Side-chain substitutions in a nanobody against a Flavobacteriales Hsp90 ATPase activator homologue

The site posed a mixed chemical problem: a binder had to cover a cluster of aromatic side chains while satisfying the acidic and polar loops beside it. The target was the Activator of Hsp90 ATPase homologue 1/2-like C-terminal domain-containing protein from Flavobacteriales, and the binder was a 116-residue nanobody.

Target sequence: MMLKRINNNSIMKESFEIKETFNAKPSEIYKAWLNSEKHAKMVDGEAECSSEEGASFTIWDGYIKGKNISLKPNEEIIQSWRTSEFNENDDDSKVIIRLKEVNDSTELTLIHSNIPEGQTQYKKGWEDHYFAPMREYFKK

Starting nanobody sequence: EVQLVESGGGLVQAGGSLRLFCAASGFTLRLFAIAWLRQAPGKRREWVALINPEGKIRYADSVKDRFTISRDNAKNTVSLQMNSLKPEDTAIYFCARFHQMRPDLWGQGTQVTVSS

In silico complex, binder last:
């Protein structure tokens, strides 16, 4: 029996996982992520967000866009995600946010998968332009 | 000093063409994703076209097949050729540098007005 091999280009999609602890409860982070005004303050830019499953969102004037795929209040957010740097025929990537209360803080796990091959800038983008300002936003 | 400066805006009749230019100084433009965005009166700013460091190009659906973004590395410029202009294309057009997911440098904008 011969197994079909997947083309190396298709298995070279980028993915990563990062974790960060924030001085806030899971409910505060969950609400801010899905609220236009709070999200915009966190990233110092335009945000159109919703707390409804299936709803579309945009960040930074539509450079980032996607949809809420699955929402578990205060526990998990799963979103489709793409930027204007994706090719027209690229599938959306997927972002999973998991929130776990640890003491009086929250451990946020971000899993970003199915990213177009060679687009390696997003891990540092999350760290510098989401996690860093989120630490300030949730200070105290 | 790091900056982006747009030029080439103006008044044009519907169906006409305009070419916008975005000049970078203080940094090498080719190393970044560069986008054109626009803001029409009373509307949110929206991206229009993008070229990344690898030369990959993307357009908003509303301008696809009418607008062409290009980069001139020798002049350190990005341009936007706008053909078949419509009154709906009337806006202030901005050039922006994107670094690691976010815009971190903006030009002042240039006005494009398309008369019917």
């Amino acid at each position: 029996m011969m197994l079909k091999r997947i083309n190396n280009n298709s298995i070279m999609k980028e993915s990563f996982e990062i974790k960060e602890t924030f001085n806030a409860k899971p409910s505060e982070i969950y609400k801010a992520w899905l609220n236009s005004e709070k999200h915009a303050k966190m990233v110092d830019g335009e945000a159109e967000c919703s707390s409804e499953e299936g709803a579309s969102f945009t960040i930074w004037d539509g450079y980032i866009k996607g949809k809420n795929i699955s929402l578990k209040p205060n526990e998990e957010i799963i979103q489709s995600w793409r930027t204007s740097e994706f090719n027209e025929n690229d599938d959306d990537s997927k972002v999973i946010i998991r929130l776990k209360e640890v003491n009086d803080s929250t451990e946020l796990t971000l899993i970003h998968s199915n990213i177009p091959e060679g687009q390696t800038q997003y891990k540092k983008g999350w760290e510098d332009h989401y996690f860093a300002p989120m630490r300030e936003y949730f200070k105290k | 000093e790091v900056q982006l400066v747009e030029s080439g805006g103006g008044l044009v009749q519907a169906g006409g063409s305009l070419r916008l230019f975005c000049a970078a100084s203080g940094f090498t433009l080719r190393l970044f994703a560069i986008a054109w965005l626009r803001q029409a009166p009373g509307k949110r700013r929206e991206w229009v076209a993008l070229i990344n460091p690898e030369g990959k190009i993307r357009y908003a659906d509303s301008v696809k097949d009418r607008f062409t973004i290009s980069r001139d590395n020798a002049k350190n410029t990005v341009s936007l050729q706008m053909n078949s202009l419509k009154p709906e294309d009337t806006a202030i057009y901005f050039c922006a540098r994107f670094h690691q997911m976010r815009p971190d440098l903006w030009g002042q904008g240039t006005q494009v007005t398309v008369s019917s």

All structures and effects on binding were computed, not measured. Residues are numbered sequentially along each chain, not by an antibody convention. Every substitution was made in the binder, and each variant was built on and compared with the current lead, initially the starting nanobody.

The first variant carried R58→N in CDR2. The arginine had rested against target F86, N87 and E88 and hydrogen-bonded to the F86 backbone, but lay near the like charge of target R82. Introducing the substitution raised the predicted affinity, and the variant became the current lead. N58 hydrogen-bonded to the backbone of target S84 and F86, while binder K56 gained packing and a hydrogen bond with target N87. A short, neutral amide probably suited this loop by bonding to its backbone without repelling R82.

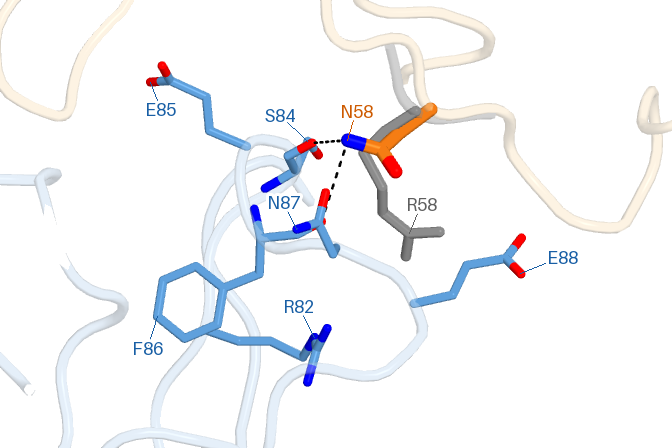
R58→N beside target R82 and S84 to E88, with the old side chain gray, the new one orange and target residues blue. Here and below, any dashes link polar atoms that lie close in one sampled model; a bond that most other predictions lack is treated as absent in the text.

The next variant combined F98→M, M101→W and R102→G in CDR3. F98 had touched target Y63, M101 had nestled among target W60, W81, Y122, G125, W126 and Y130, and R102 had met target W60 and H129. The combination amounted to a large loss for predicted binding. No reliable complex emerged to explain it, although tryptophan may have been too large for the methionine's pocket.

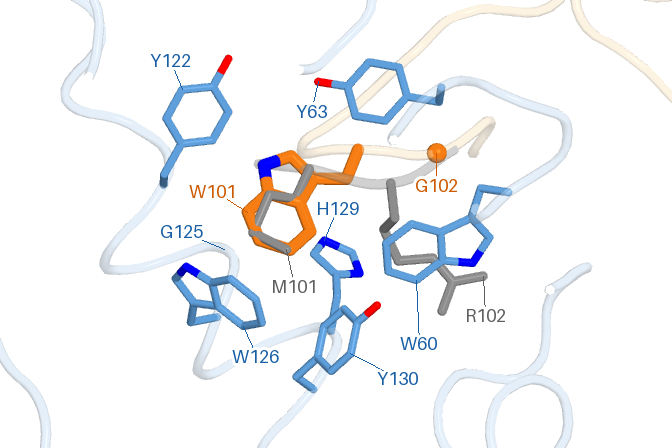
M101→W and R102→G, with target residues including W60, Y122, W126 and H129.

H99→D replaced a CDR3 histidine that only grazed target H129. In the computational screen, it was predicted to weaken binding. D99 formed a backbone hydrogen bond with H129, and binder Q100 also bonded to that residue, while binder K56 lost its bond to target N87. These contacts did not readily explain the decline.

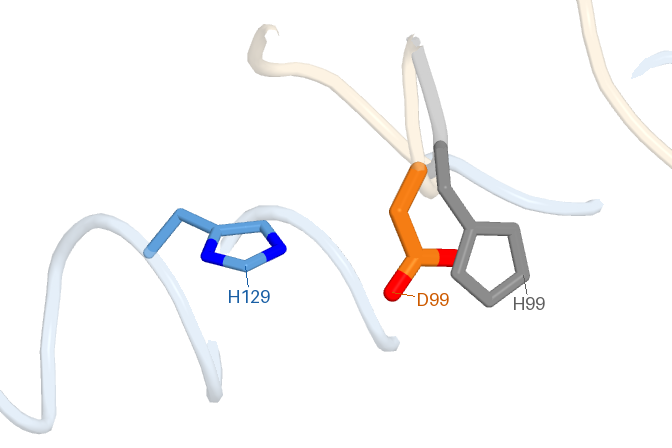
H99→D beside target H129.

F98→T removed the CDR3 aromatic ring that had leaned on target Y63. Relative to the current lead, the modelled affinity was about the same, and the substitution was not kept. Threonine still reached Y63, as binder W47 now did, although binder L37 lost contact with target D61 and the hydrogen bonds of W47 changed. The ring therefore seemed dispensable.

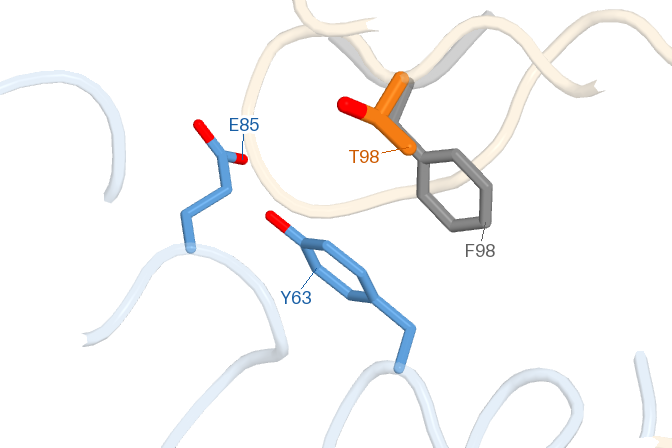
F98→T with target Y63 and E85.

Q100→A shortened a CDR3 side chain that had lain against target K124. For this variant, binding was expected to fall sharply. A100 made a backbone hydrogen bond with target H129 but no longer touched K124, and binder K56 lost its bond to target N87. The position probably needed enough length to pack against the target helix.

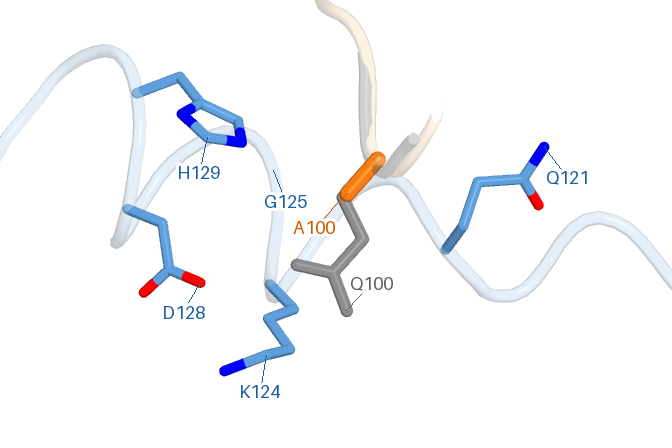
Q100→A with target Q121, K124, G125, D128 and H129.

P103→L replaced the CDR3 proline that sat against target W60. Introducing leucine greatly lowered the predicted affinity. The binder could not be placed with confidence, so a poor fit of the larger side chain beside W60 remained a conjecture.

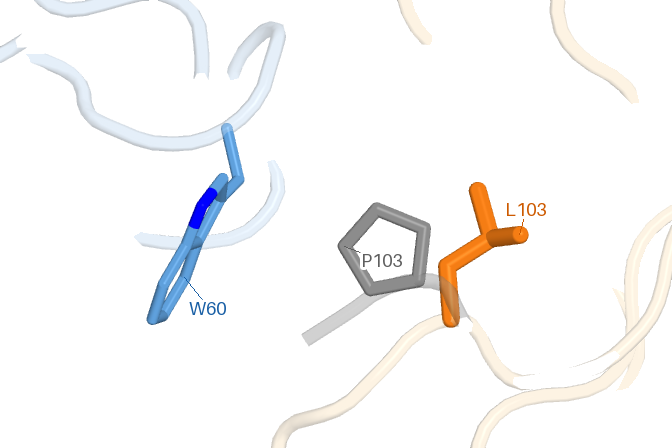
P103→L beside target W60.

P103→M exchanged the same proline, the partner of target W60, for a long, flexible side chain. This was a large loss for computed binding. M103 found no stable contact, binder L37 and W47 lost interactions with target D61, and binder L50 parted from target Y63. A long side chain here may have disturbed how the neighboring binder surface sat on the target.

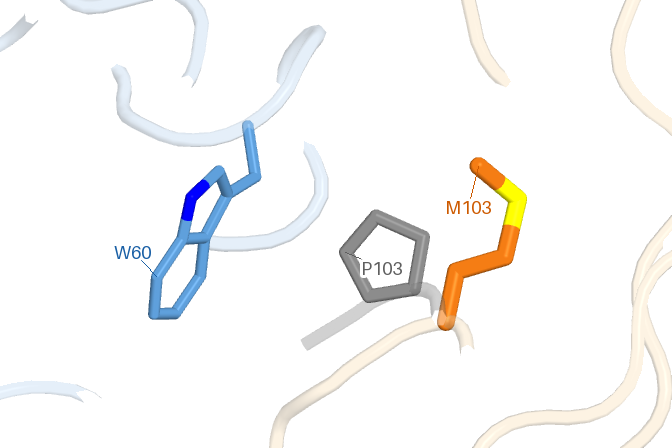
P103→M beside target W60.

R102→K changed the basic CDR3 residue lying against target W60 and H129. The substitution was predicted to leave binding essentially unchanged and was not carried forward. Lysine preserved both contacts; binder W47 gained a hydrogen bond to the backbone of target G62, and binder K56 lost its bond to target N87. Either long, basic side chain apparently served.

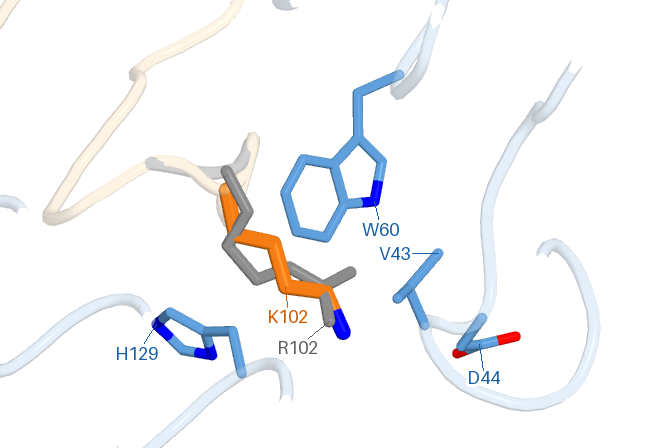
R102→K with target V43, D44, W60 and H129.

A33→Y, N52→D and R102→F altered all three CDRs together. A33 had contacted target E85, N52 had only brushed it, and R102 had touched target W60 and H129. Relative to the current lead, the modelled affinity was much lower. Y33 hydrogen-bonded to E85 and F102 retained the arginine's partners, but D52 made no lasting contact and binder L50 lost target Y63. Bulk at position 33 or a new negative charge near E85 could have contributed, but their effects were not separable.

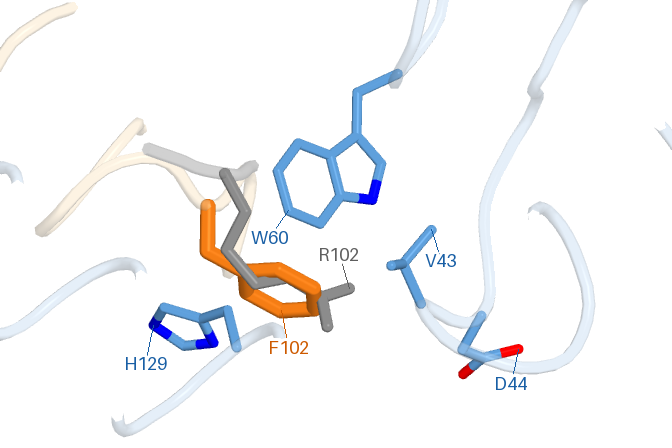
R102→F with target V43, D44, W60 and H129.

Another variant joined K56→T in CDR2 with H99→N and P103→A in CDR3. K56 had hydrogen-bonded to target N87 and the E85 backbone, H99 had skimmed target H129, and P103 had met target W60. Binding was expected to hold, and the current lead was retained. T56 touched N87 without those bonds, N99 remained marginal, and A103 had no persistent contact. Losing the proline was thus tolerable in this combination, suggesting that leucine and methionine had suffered partly from their size.

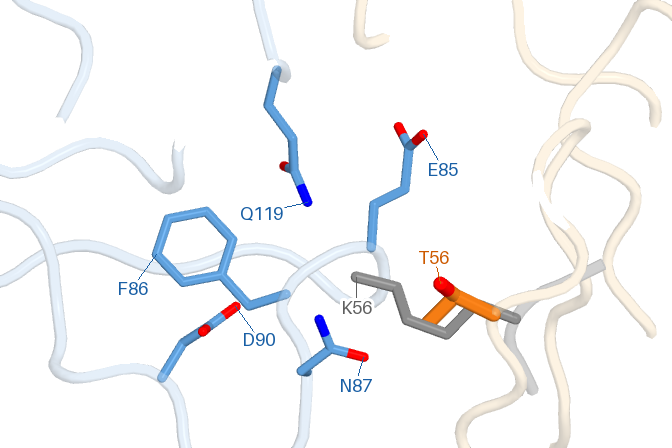
K56→T with target residues including E85, F86 and N87.

A33→S added a hydroxyl to the CDR1 residue touching target E85. Introducing it kept the predicted affinity about level, and it was not adopted. Serine hydrogen-bonded to E85 in place of alanine's packing, while binder N58 lost its bond to the target F86 backbone. The gains and losses may have cancelled.

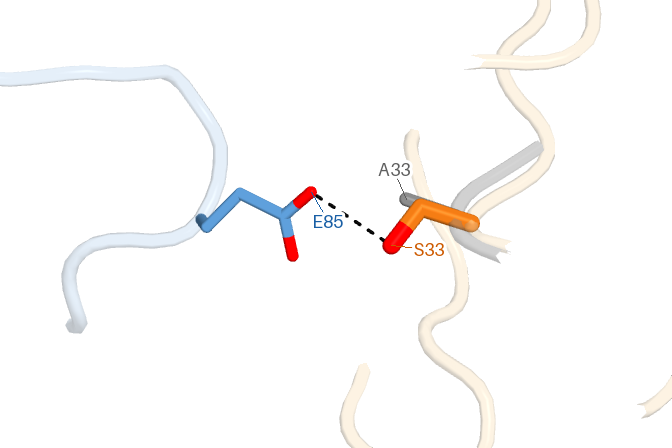
A33→S beside target E85.

F98→V, Q100→D and R102→K were made together in CDR3, where F98 had contacted target Y63, Q100 target K124, and R102 target W60 and H129. The set was a gain for predicted binding, and all three entered the current lead. Those contacts survived, D100 also reached target Q121 despite lying near the like charge of target D128, and K102 hydrogen-bonded to the target V43 backbone. Binder H99 gained a backbone hydrogen bond with H129, and binder W47 met Y63 while losing its bond to target S84. The loop may have settled more favorably as a whole, but no single substitution could be credited.

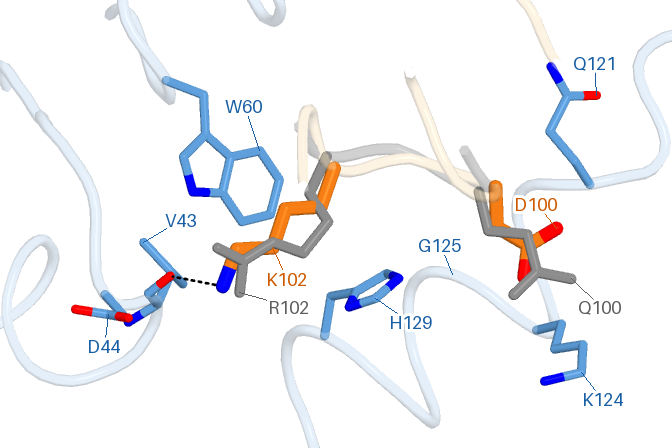
Q100→D and R102→K, with target residues including V43, W60, Q121, K124 and H129.

K56→T was then made alone, removing a lysine that touched and hydrogen-bonded to target N87. It was predicted to leave binding about unchanged and was not retained. Threonine made only glancing contact with N87, which suggested that the lysine's interactions there contributed little.

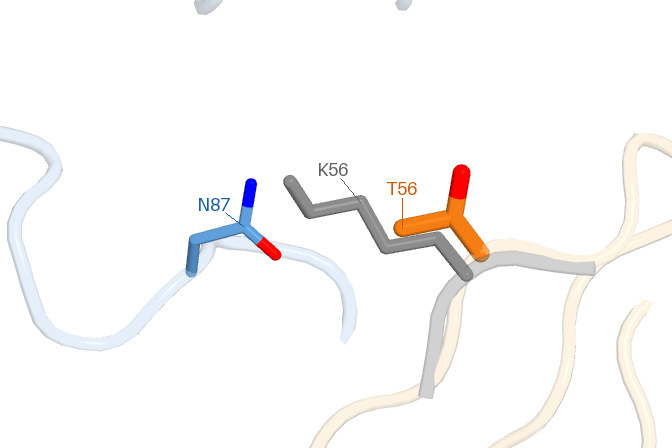
K56→T beside target N87.

A33→T placed a small, branched alcohol where alanine had touched target E85. Relative to the current lead, the modelled affinity was raised, and this variant took its place. T33 both packed against E85 and hydrogen-bonded to it. Binder K102 gained a salt bridge with target D44, although some packing was lost elsewhere, including that of binder L50 against E85. Threonine probably combined the separate advantages of alanine and serine without adding much bulk.

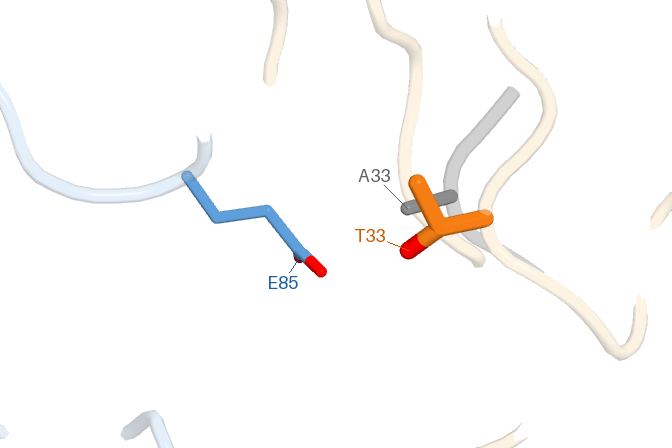
A33→T beside target E85.

T33→L, L50→R and H99→I followed, one in each CDR. T33 had bonded to target E85, L50 had rested on target S84, and H99 had made packing and a backbone hydrogen bond with target H129. For this combination, binding was expected to fall steeply. L33 kept only its packing and I99 only its backbone bond, while R50 touched E85 and bonded to the S84 backbone. Binder W47 and K56 also lost hydrogen bonds to the target backbone. The scattered losses plausibly outweighed the arginine's new contacts.

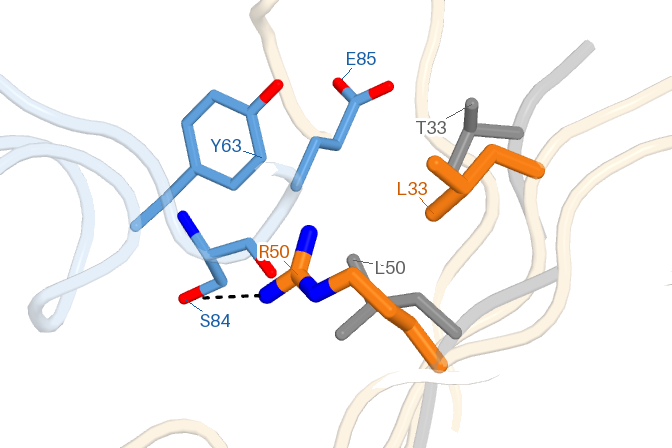
L50→R and T33→L with target Y63, S84 and E85.

M101→L changed the CDR3 residue enclosed by target W60, I64, W81, Y122, G125, W126 and Y130. Introducing leucine roughly preserved the predicted affinity, and methionine stayed in the current lead. Leucine touched all the same residues, suggesting that the pocket selected for hydrophobic character and moderate size more than for sulfur.

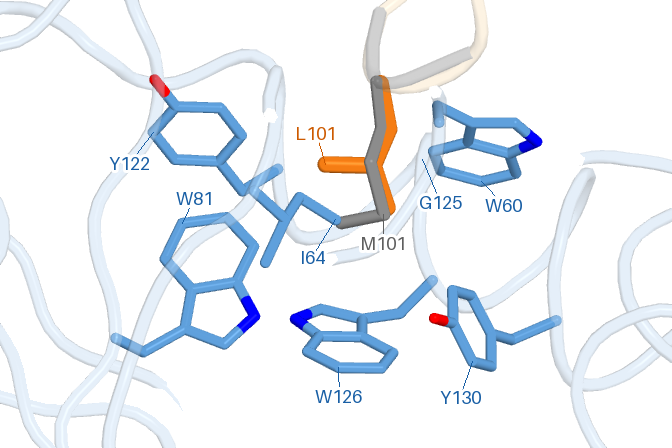
M101→L among target W60, I64, W81, Y122, G125, W126 and Y130.

H99→T, D100→H and P103→G were combined in CDR3. H99 had lain against target H129, D100 against target Q121 and K124, and P103 against target W60. The result was a large loss for computed binding. T99 kept only the backbone bond to H129, H100 retained both partners, G103 made no consistent contact, and binder K102 lost its salt bridge with target D44. Glycine may have loosened the loop, although its effect was not isolated.

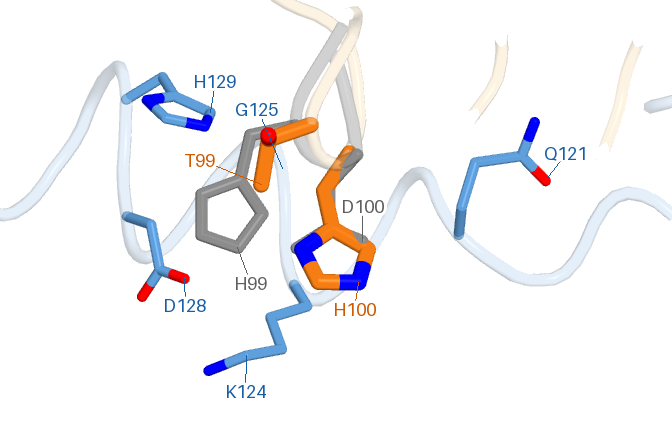
D100→H and H99→T, with target residues including Q121, K124 and H129.

T33→Y put an aromatic ring in place of the threonine that touched and hydrogen-bonded to target E85. It was predicted to weaken binding greatly. Tyrosine still touched E85 but lacked the bond. Despite new CDR3 contacts, binder W47 and K56 lost bonds to the backbone of target W60 and E85, respectively. The ring was probably too bulky to leave the surrounding interface undisturbed.

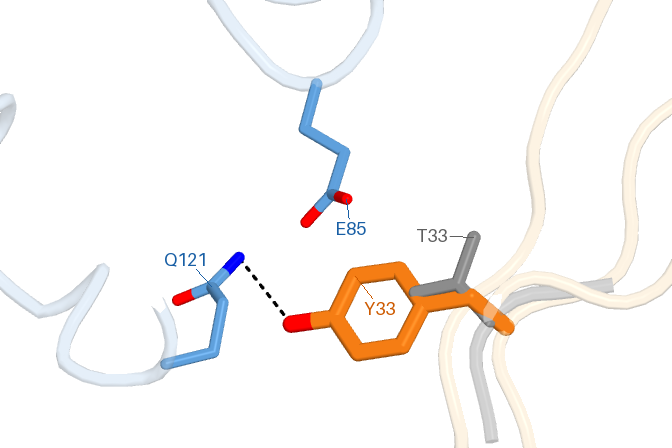
T33→Y with target E85 and Q121.

The best design overall carried A33→T, R58→N, F98→V, Q100→D and R102→K. It was predicted to bind far better than the starting nanobody, and its interface was modelled with confidence.

Final nanobody sequence: EVQLVESGGGLVQAGGSLRLFCAASGFTLRLFTIAWLRQAPGKRREWVALINPEGKINYADSVKDRFTISRDNAKNTVSLQMNSLKPEDTAIYFCARVHDMKPDLWGQGTQVTVSS

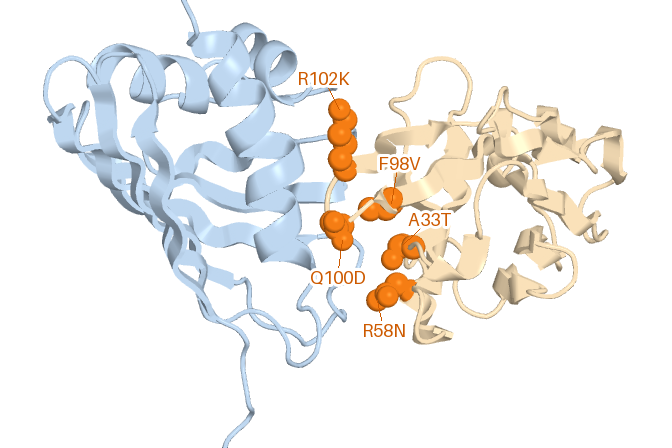
The whole final complex, with the target pale blue, the binder pale orange and the side chains that differ from the start as orange spheres.

At the aromatic cluster, the predictions favored a medium-sized hydrophobic residue, methionine or leucine, at binder position 101. Around it they favored a long, basic residue at 102 against target W60 and H129, proline at 103, histidine at 99, and a side chain at 100 able to reach target K124. Position 98 contacted target Y63 without needing a ring.

Along the polar loops, the predictions favored threonine at binder position 33 for target E85 and a neutral amide at 58 for the adjacent backbone, while 56 accepted lysine or threonine. Binder framework residues R45 and W47 engaged target D61, and binder K64 paired with target E88, though none was varied. The substitutions to avoid, as predicted individually, were tyrosine at 33, aspartate at 99, alanine at 100, and leucine or methionine at 103.